# Point mutations in a minibinder against a bacterial putative restriction endonuclease domain

The binder covers a surface of mixed strands, loops and helix on a bacterial putative restriction endonuclease domain-containing protein. The site combines acidic and basic side chains with aromatic and aliphatic ones, and the 91-residue binder meets it through its second and third helices. All structures and effects described here come from computational prediction rather than measurement.

Target sequence: MSKPYEELFGGEICLRPPPGPRHEEICKRLHDRVATSVGNGSVVQLLSPRTRIALSLDTEVAPDLTLVMAANQKPFLVVEIVSPEDHRWDTVTKKSLYEEIKIPRLWMVDPRYNNVEVYHAGQYGLTLKQILAVRDVLSDPLLPDFQYAMSELFKA

Starting binder: GMNFKTLKALIDRALKLVEEPRKKDEKGKEIYDLLEQLKRVVEDVEETGDEDDEEFGKRKAFKLLELIRQKLGASEEIEELAEEVEEELEQ

Predicted complex (target, then binder):
Amino acid sequence: MSKPYEELFGGEICLRPPPGPRHEEICKRLHDRVATSVGNGSVVQLLSPRTRIALSLDTEVAPDLTLVMAANQKPFLVVEIVSPEDHRWDTVTKKSLYEEIKIPRLWMVDPRYNNVEVYHAGQYGLTLKQILAVRDVLSDPLLPDFQYAMSELFKA
Amino acid sequence: GMNFKTLKALIDRALKLVEEPRKKDEKGKEIYDLLEQLKRVVEDVEETGDEDDEEFGKRKAFKLLELIRQKLGASEEIEELAEEVEEELEQ
Repeated sequence: MSKPYEELFGGEICLRPPPGPRHEEICKRLHDRVATSVGNGSVVQLLSPRTRIALSLDTEVAPDLTLVMAANQKPFLVVEIVSPEDHRWDTVTKKSLYEEIKIPRLWMVDPRYNNVEVYHAGQYGLTLKQILAVRDVLSDPLLPDFQYAMSELFKA
Repeated sequence: GMNFKTLKALIDRALKLVEEPRKKDEKGKEIYDLLEQLKRVVEDVEETGDEDDEEFGKRKAFKLLELIRQKLGASEEIEELAEEVEEELEQ
């Protein structure tokens, strides 16, 4: 059974509700596929789901999926699977934090509409590049061995 | 408030306009796919009775419109339909 998890914002602990069954099913599918694609000895390392990462001295987030650069442990990709109860937290508040640290890649996975918003860091912040539907394939040039059909990610 | 009959009609007109370009090039295919997503979001917003779900759906719809307009360019016939969709969503 999944449990509540903690994030730190402005020095205050925020208790996040436990993820629901569909959220966790999608999370596991994505983690399994990414783990297969990044392999041992990769330049990136996949963290366990909701591992806390420090964004500043008083702010730590726990993304559903995090890839860090193996050499320096800096976040390269974060993925948030949008919770229906806290959708503004995921899509507005946390997005702003990721933008401040100039994270190279952010994926917002949306179980309600079965789509994925793909953001890339640019000169002026995170730029929305694509919204992938179930007939699309998720891929990224910076992850050359990763490709994932959205129909498999969102399968009932 | 929003008129869902008008919204769906505007989106269907836009889908019709992109039906042939969809078959010819990647740009047309991308716009068609974004419009189909927009239609599904509008249908879900129409069916929900929850204010938070409506807010979430409207934000998603605006993101889809932003991408559609980026790909369309300023002088295309569909741009006028996209503006009408945006105005109706803002009701």

Each variant carries one binder mutation and is compared with the reference, the best design up to that point.

## Asp52→Asn

Asp52, in binder helix 3, hydrogen-bonds through its backbone to target His87. Replacing it with Asn is expected to enhance affinity, and the variant becomes the reference. Asn52 keeps that bond and adds hydrogen bonds to His87 and the backbone of target Pro84, probably because an amide can donate where a carboxylate only accepts. Binder Glu55 also gains packing against target His87 and Arg88, while binder Arg59 loses a bond to target Thr91.

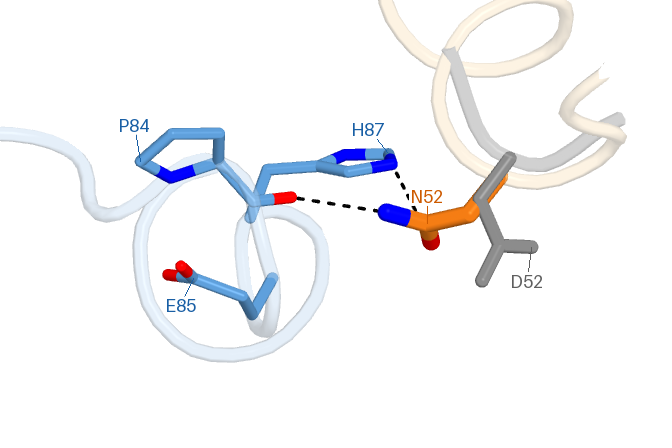
Asp52→Asn beside target Pro84, Glu85 and His87, with the old side chain gray, the new one orange and target residues blue. Only one of the repeated predictions is pictured each time, with dashes for its possible hydrogen bonds; the text counts only contacts that most of the models share.

## Glu30→Lys

Glu30, in helix 2, has no steady contact with the target. With Lys here, predicted affinity increases, and the mutation is carried forward. Lys30 forms a salt bridge with target Asp136 and a hydrogen bond to the Ile131 backbone. A positive charge plausibly suits this acidic neighborhood better than a negative one.

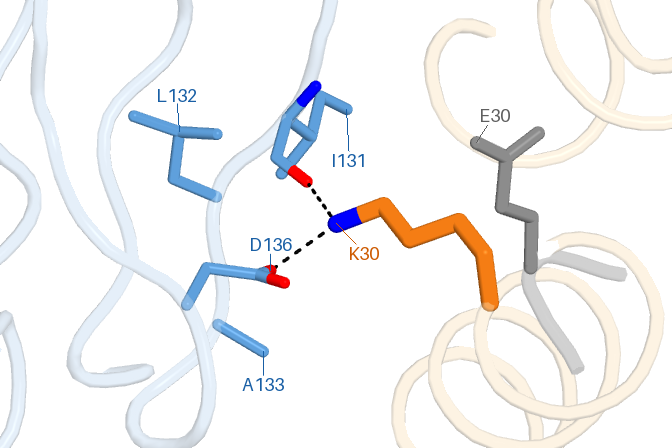
Glu30→Lys with target Ile131, Leu132, Ala133 and Asp136.

## Lys63→Val

Lys63, in helix 3, lies against target Glu117 and Leu128 and pairs its charge with Glu117. The Val variant is predicted to bind far worse and has no reliable placement on the target. Short and uncharged, valine presumably offers neither the reach nor the salt bridge.

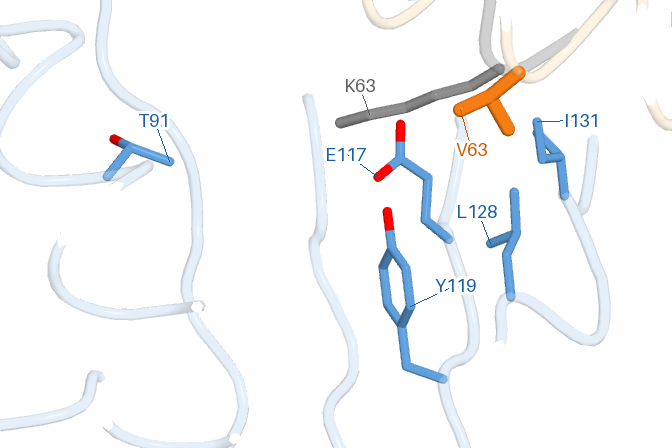
Lys63→Val with target Thr91, Glu117, Tyr119, Leu128 and Ile131.

## Glu55→Tyr

Glu55, in helix 3, rests on target His87 and Arg88 and forms a salt bridge with the latter. Tyr is expected to reduce affinity sharply. It makes no lasting contact, the binder shifts, and Asn52 loses its hydrogen bonds. Exchanging the charge pair for a bulky ring appears to unsettle this end of the interface.

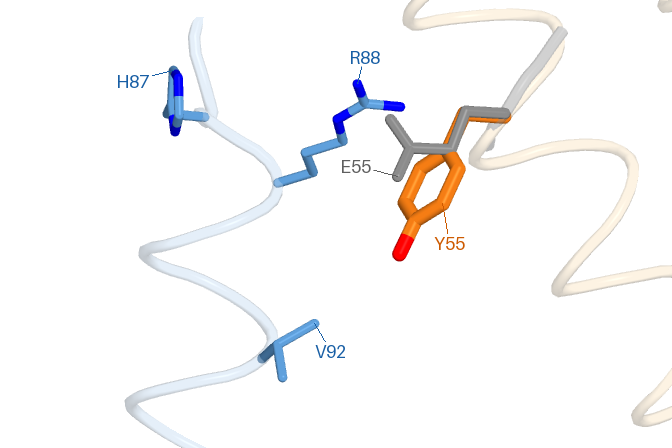
Glu55→Tyr with target His87, Arg88 and Val92.

## Lys30→Asn

Lys30 reaches target Asp136 and the Ile131 backbone in the reference. Predicted affinity decreases greatly with Asn, which only grazes Asp136. Binder Asn52 and Arg59 also lose their hydrogen bonds to target His87. The shorter, neutral amide is probably a poor substitute for a positive charge.

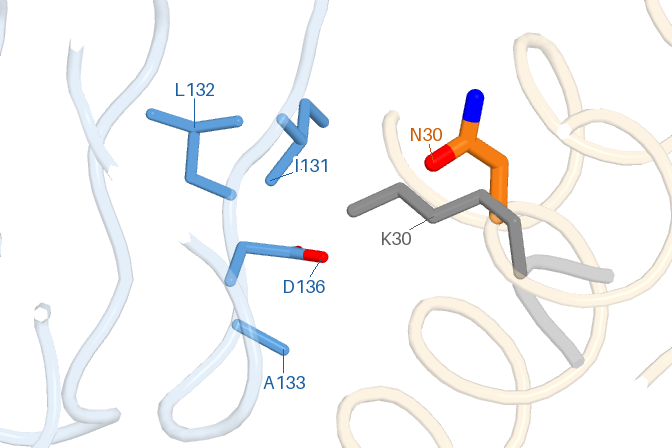
Lys30→Asn with target Ile131, Leu132, Ala133 and Asp136.

## Arg40→Glu

Arg40, in helix 2, only brushes target Tyr113. The Glu variant is predicted to bind better and replaces the reference. Glu40 touches Tyr113 just as lightly, so direct contacts do not explain the gain. A more favorable charge near target Arg112 is one possibility.

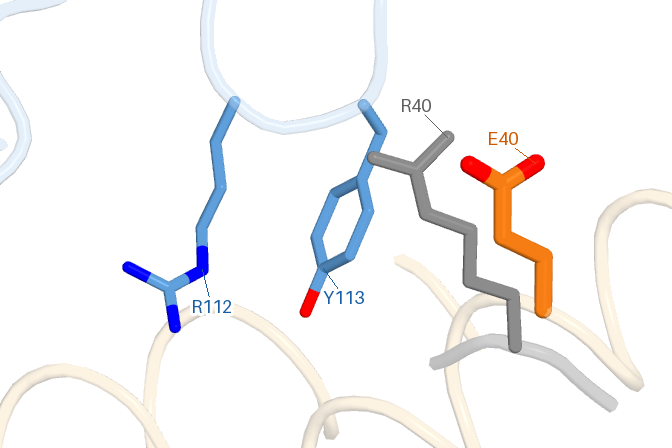
Arg40→Glu with target Arg112 and Tyr113.

## Ser75→Asn

Ser75 sits in a binder loop with no steady target contact. Mutation to Asn brings a large decrease in predicted affinity. Asn75 does not engage the target either, yet binder Asn52 loses hydrogen bonds to target Pro84 and His87. Local contacts offer no explanation, although an altered loop conformation could be responsible.

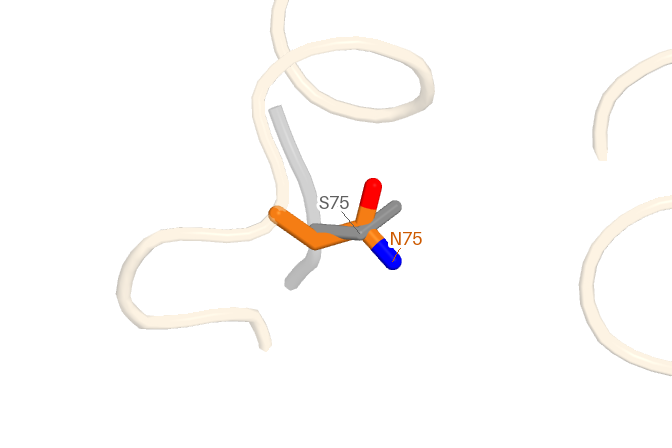
Ser75→Asn, with the old binder laid onto the new pose and no target residue close enough to draw.

## Leu67→Met

Leu67, in helix 3, lies against target Leu128, Gln130 and Ile131. Met is expected to reduce affinity, and Leu is retained. Met67 keeps these neighbors and adds target Lys129. Other contacts change in both directions: binder Asp33 gains a salt bridge with target Arg135, for example, while Arg59 loses its bond to target His87. Branched leucine may fit better than flexible methionine, but the contacts do not settle this.

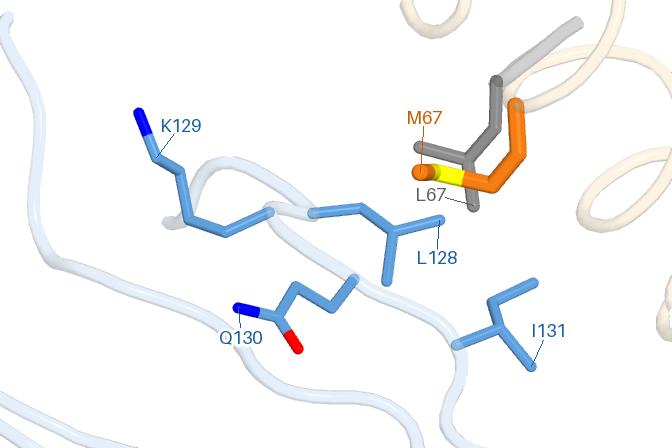
Leu67→Met with target Leu128, Lys129, Gln130 and Ile131.

## Arg59→Met

Arg59, in helix 3, hydrogen-bonds to target His87 and Thr91, close to the similarly charged Arg88. The Met variant is predicted to bind much worse, and its position on the target is uncertain. The hydrogen bonds of the guanidinium group seem to outweigh any relief from charge repulsion.

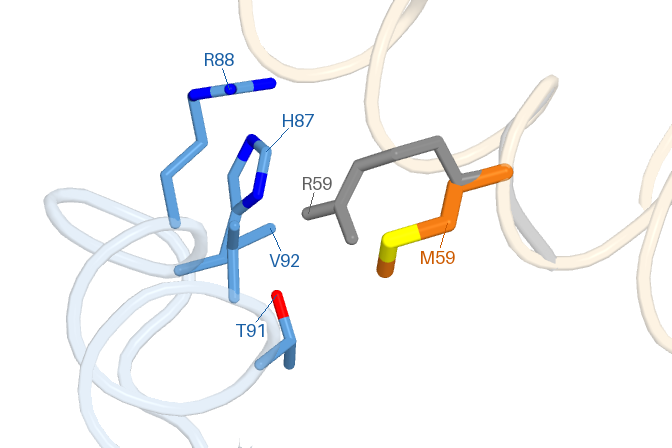
Arg59→Met laid onto the earlier design's pose, with target His87, Arg88, Thr91 and Val92.

## Asp53→Ala

Asp53, in helix 3, sits against target Arg112 and forms a salt bridge with it. Predicted affinity decreases steeply with Ala, and no well-defined complex emerges. A methyl group cannot pair with arginine, which suggests that this salt bridge helps anchor the binder.

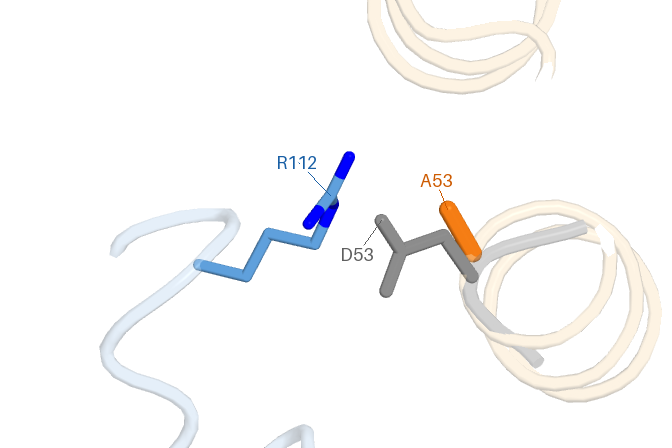
Asp53→Ala laid onto the earlier design's pose, with target Arg112.

## Lys29→Gln

Lys29, in helix 2, makes no persistent target contact. Gln leaves predicted affinity essentially unchanged, and the reference stands. Gln29 skims target Arg135, which gains a salt bridge with binder Asp33. These peripheral contacts appear to add little.

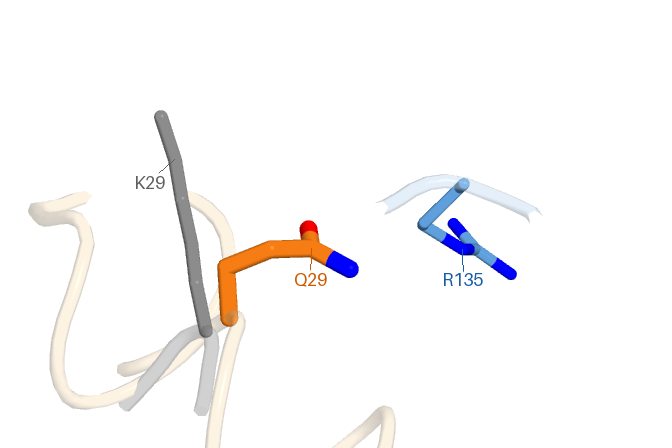
Lys29→Gln with target Arg135.

## Lys60→Gln

Lys60, in helix 3, forms salt bridges with target Asp110 and Glu117, hydrogen-bonds to Asn115 and lies against Tyr113. Gln is expected to reduce affinity severely, and the binder cannot be placed with confidence. An amide can still hydrogen-bond, but it likely leaves the two target carboxylates without the charge that balances them.

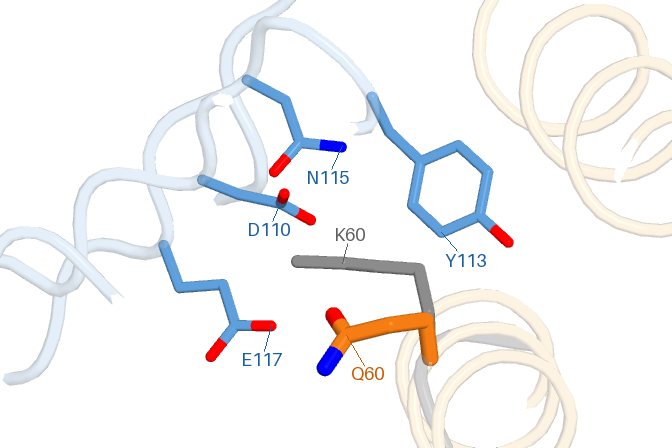
Lys60→Gln laid onto the earlier design's pose, with target Asp110, Tyr113, Asn115 and Glu117.

## Leu64→Arg

Leu64, in helix 3, makes a hydrophobic contact with target Ile131. With Arg, the design is predicted to bind far worse and lacks a dependable binding mode. A long, charged side chain is probably costly to accommodate against this nonpolar residue.

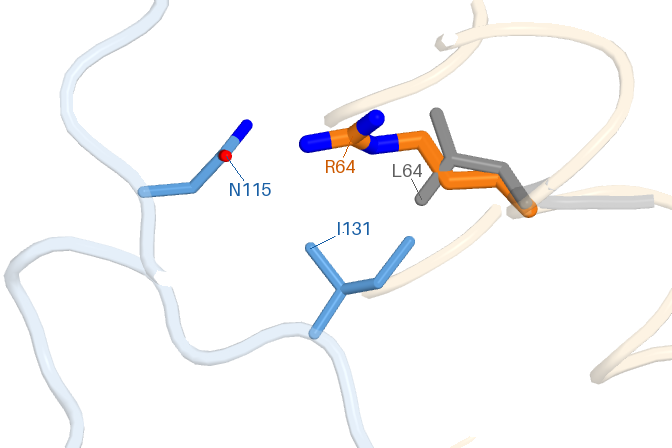
Leu64→Arg laid onto the earlier design's pose, with target Asn115 and Ile131.

## Lys30→Tyr

In the current reference, which includes Glu40, Lys30 no longer holds a steady target contact. Substituting Tyr causes a large decrease in predicted affinity and leaves the complex poorly defined. Lys thus outperforms Glu, Asn and Tyr here. Its positive charge may help near target Asp136 even without a fixed salt bridge.

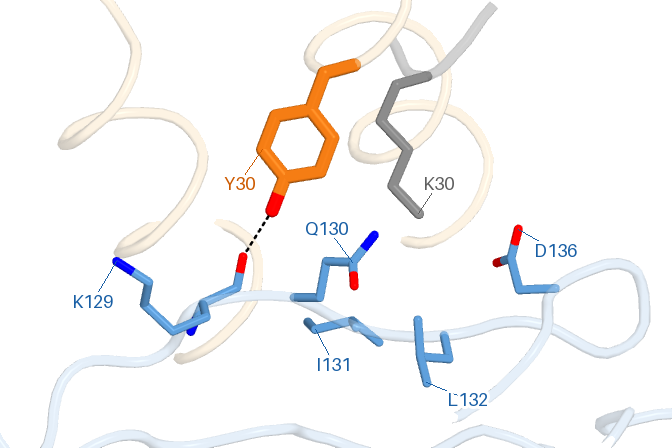
Lys30→Tyr with target Lys129, Gln130, Ile131, Leu132 and Asp136.

## Gln37→Glu

Gln37, in helix 2, rests on target Ala133. Glu is expected to reduce affinity greatly, and no convincing arrangement of the two proteins results. The side chains are nearly the same size, so the likely cause is a negative charge in a partly nonpolar setting, or the loss of a hydrogen-bond donor.

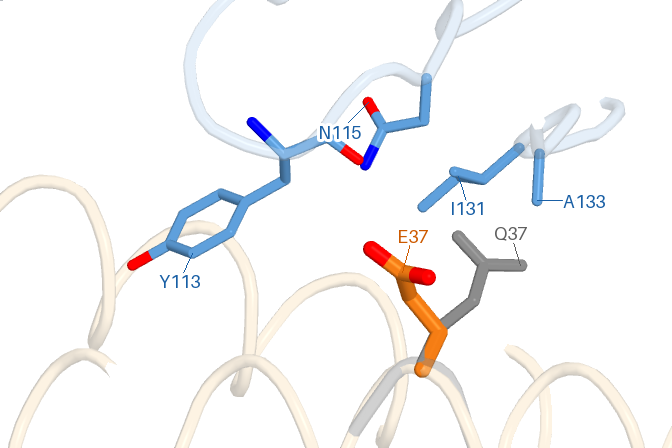
Gln37→Glu laid onto the earlier design's pose, with target Tyr113, Asn115, Ile131 and Ala133.

## Final design

The best design combines Asp52→Asn, Glu30→Lys and Arg40→Glu. Its interface is modelled with confidence, and it is predicted to bind far better than the starting binder.

Final binder: GMNFKTLKALIDRALKLVEEPRKKDEKGKKIYDLLEQLKEVVEDVEETGDENDEEFGKRKAFKLLELIRQKLGASEEIEELAEEVEEELEQ

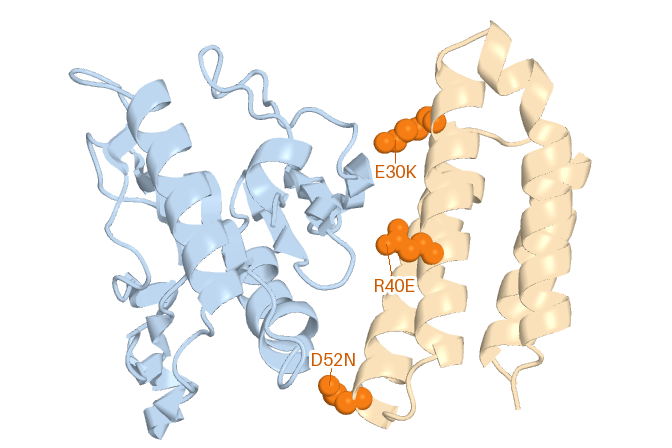
The final complex, with the target pale blue, the binder pale orange and side chains that differ from the start as orange spheres.

## What the predictions favor on this target

Binder helix 3 carries most of the interface, and the predictions favor matched charges along it: Asp53 for target Arg112, Glu55 for Arg88, Lys60 for Asp110 and Glu117, and Lys63 for Glu117. Hydrogen-bond donors suit the region around target Pro84, His87 and Thr91, supplied by binder Asn52 and Arg59. Leucines at binder positions 64 and 67 suit the patch around target Leu128 and Ile131. Binder Phe56 lies among target Val82, His87, Asp110, Arg112 and Tyr113, and binder Val41 and Asp44 also meet Tyr113, but none of the three is tested by mutation.

On helix 2, the predictions favor Lys at position 30, neutral Gln at 37 and Glu over Arg at 40, while position 29 accepts Lys or Gln. They disfavor removing the paired charges or the hydrogen bonds of Arg59, and introducing charge at binder positions 37 or 64. Positions without steady contacts also call for care, since mutations at Lys30 and Ser75 can sharply reduce predicted affinity.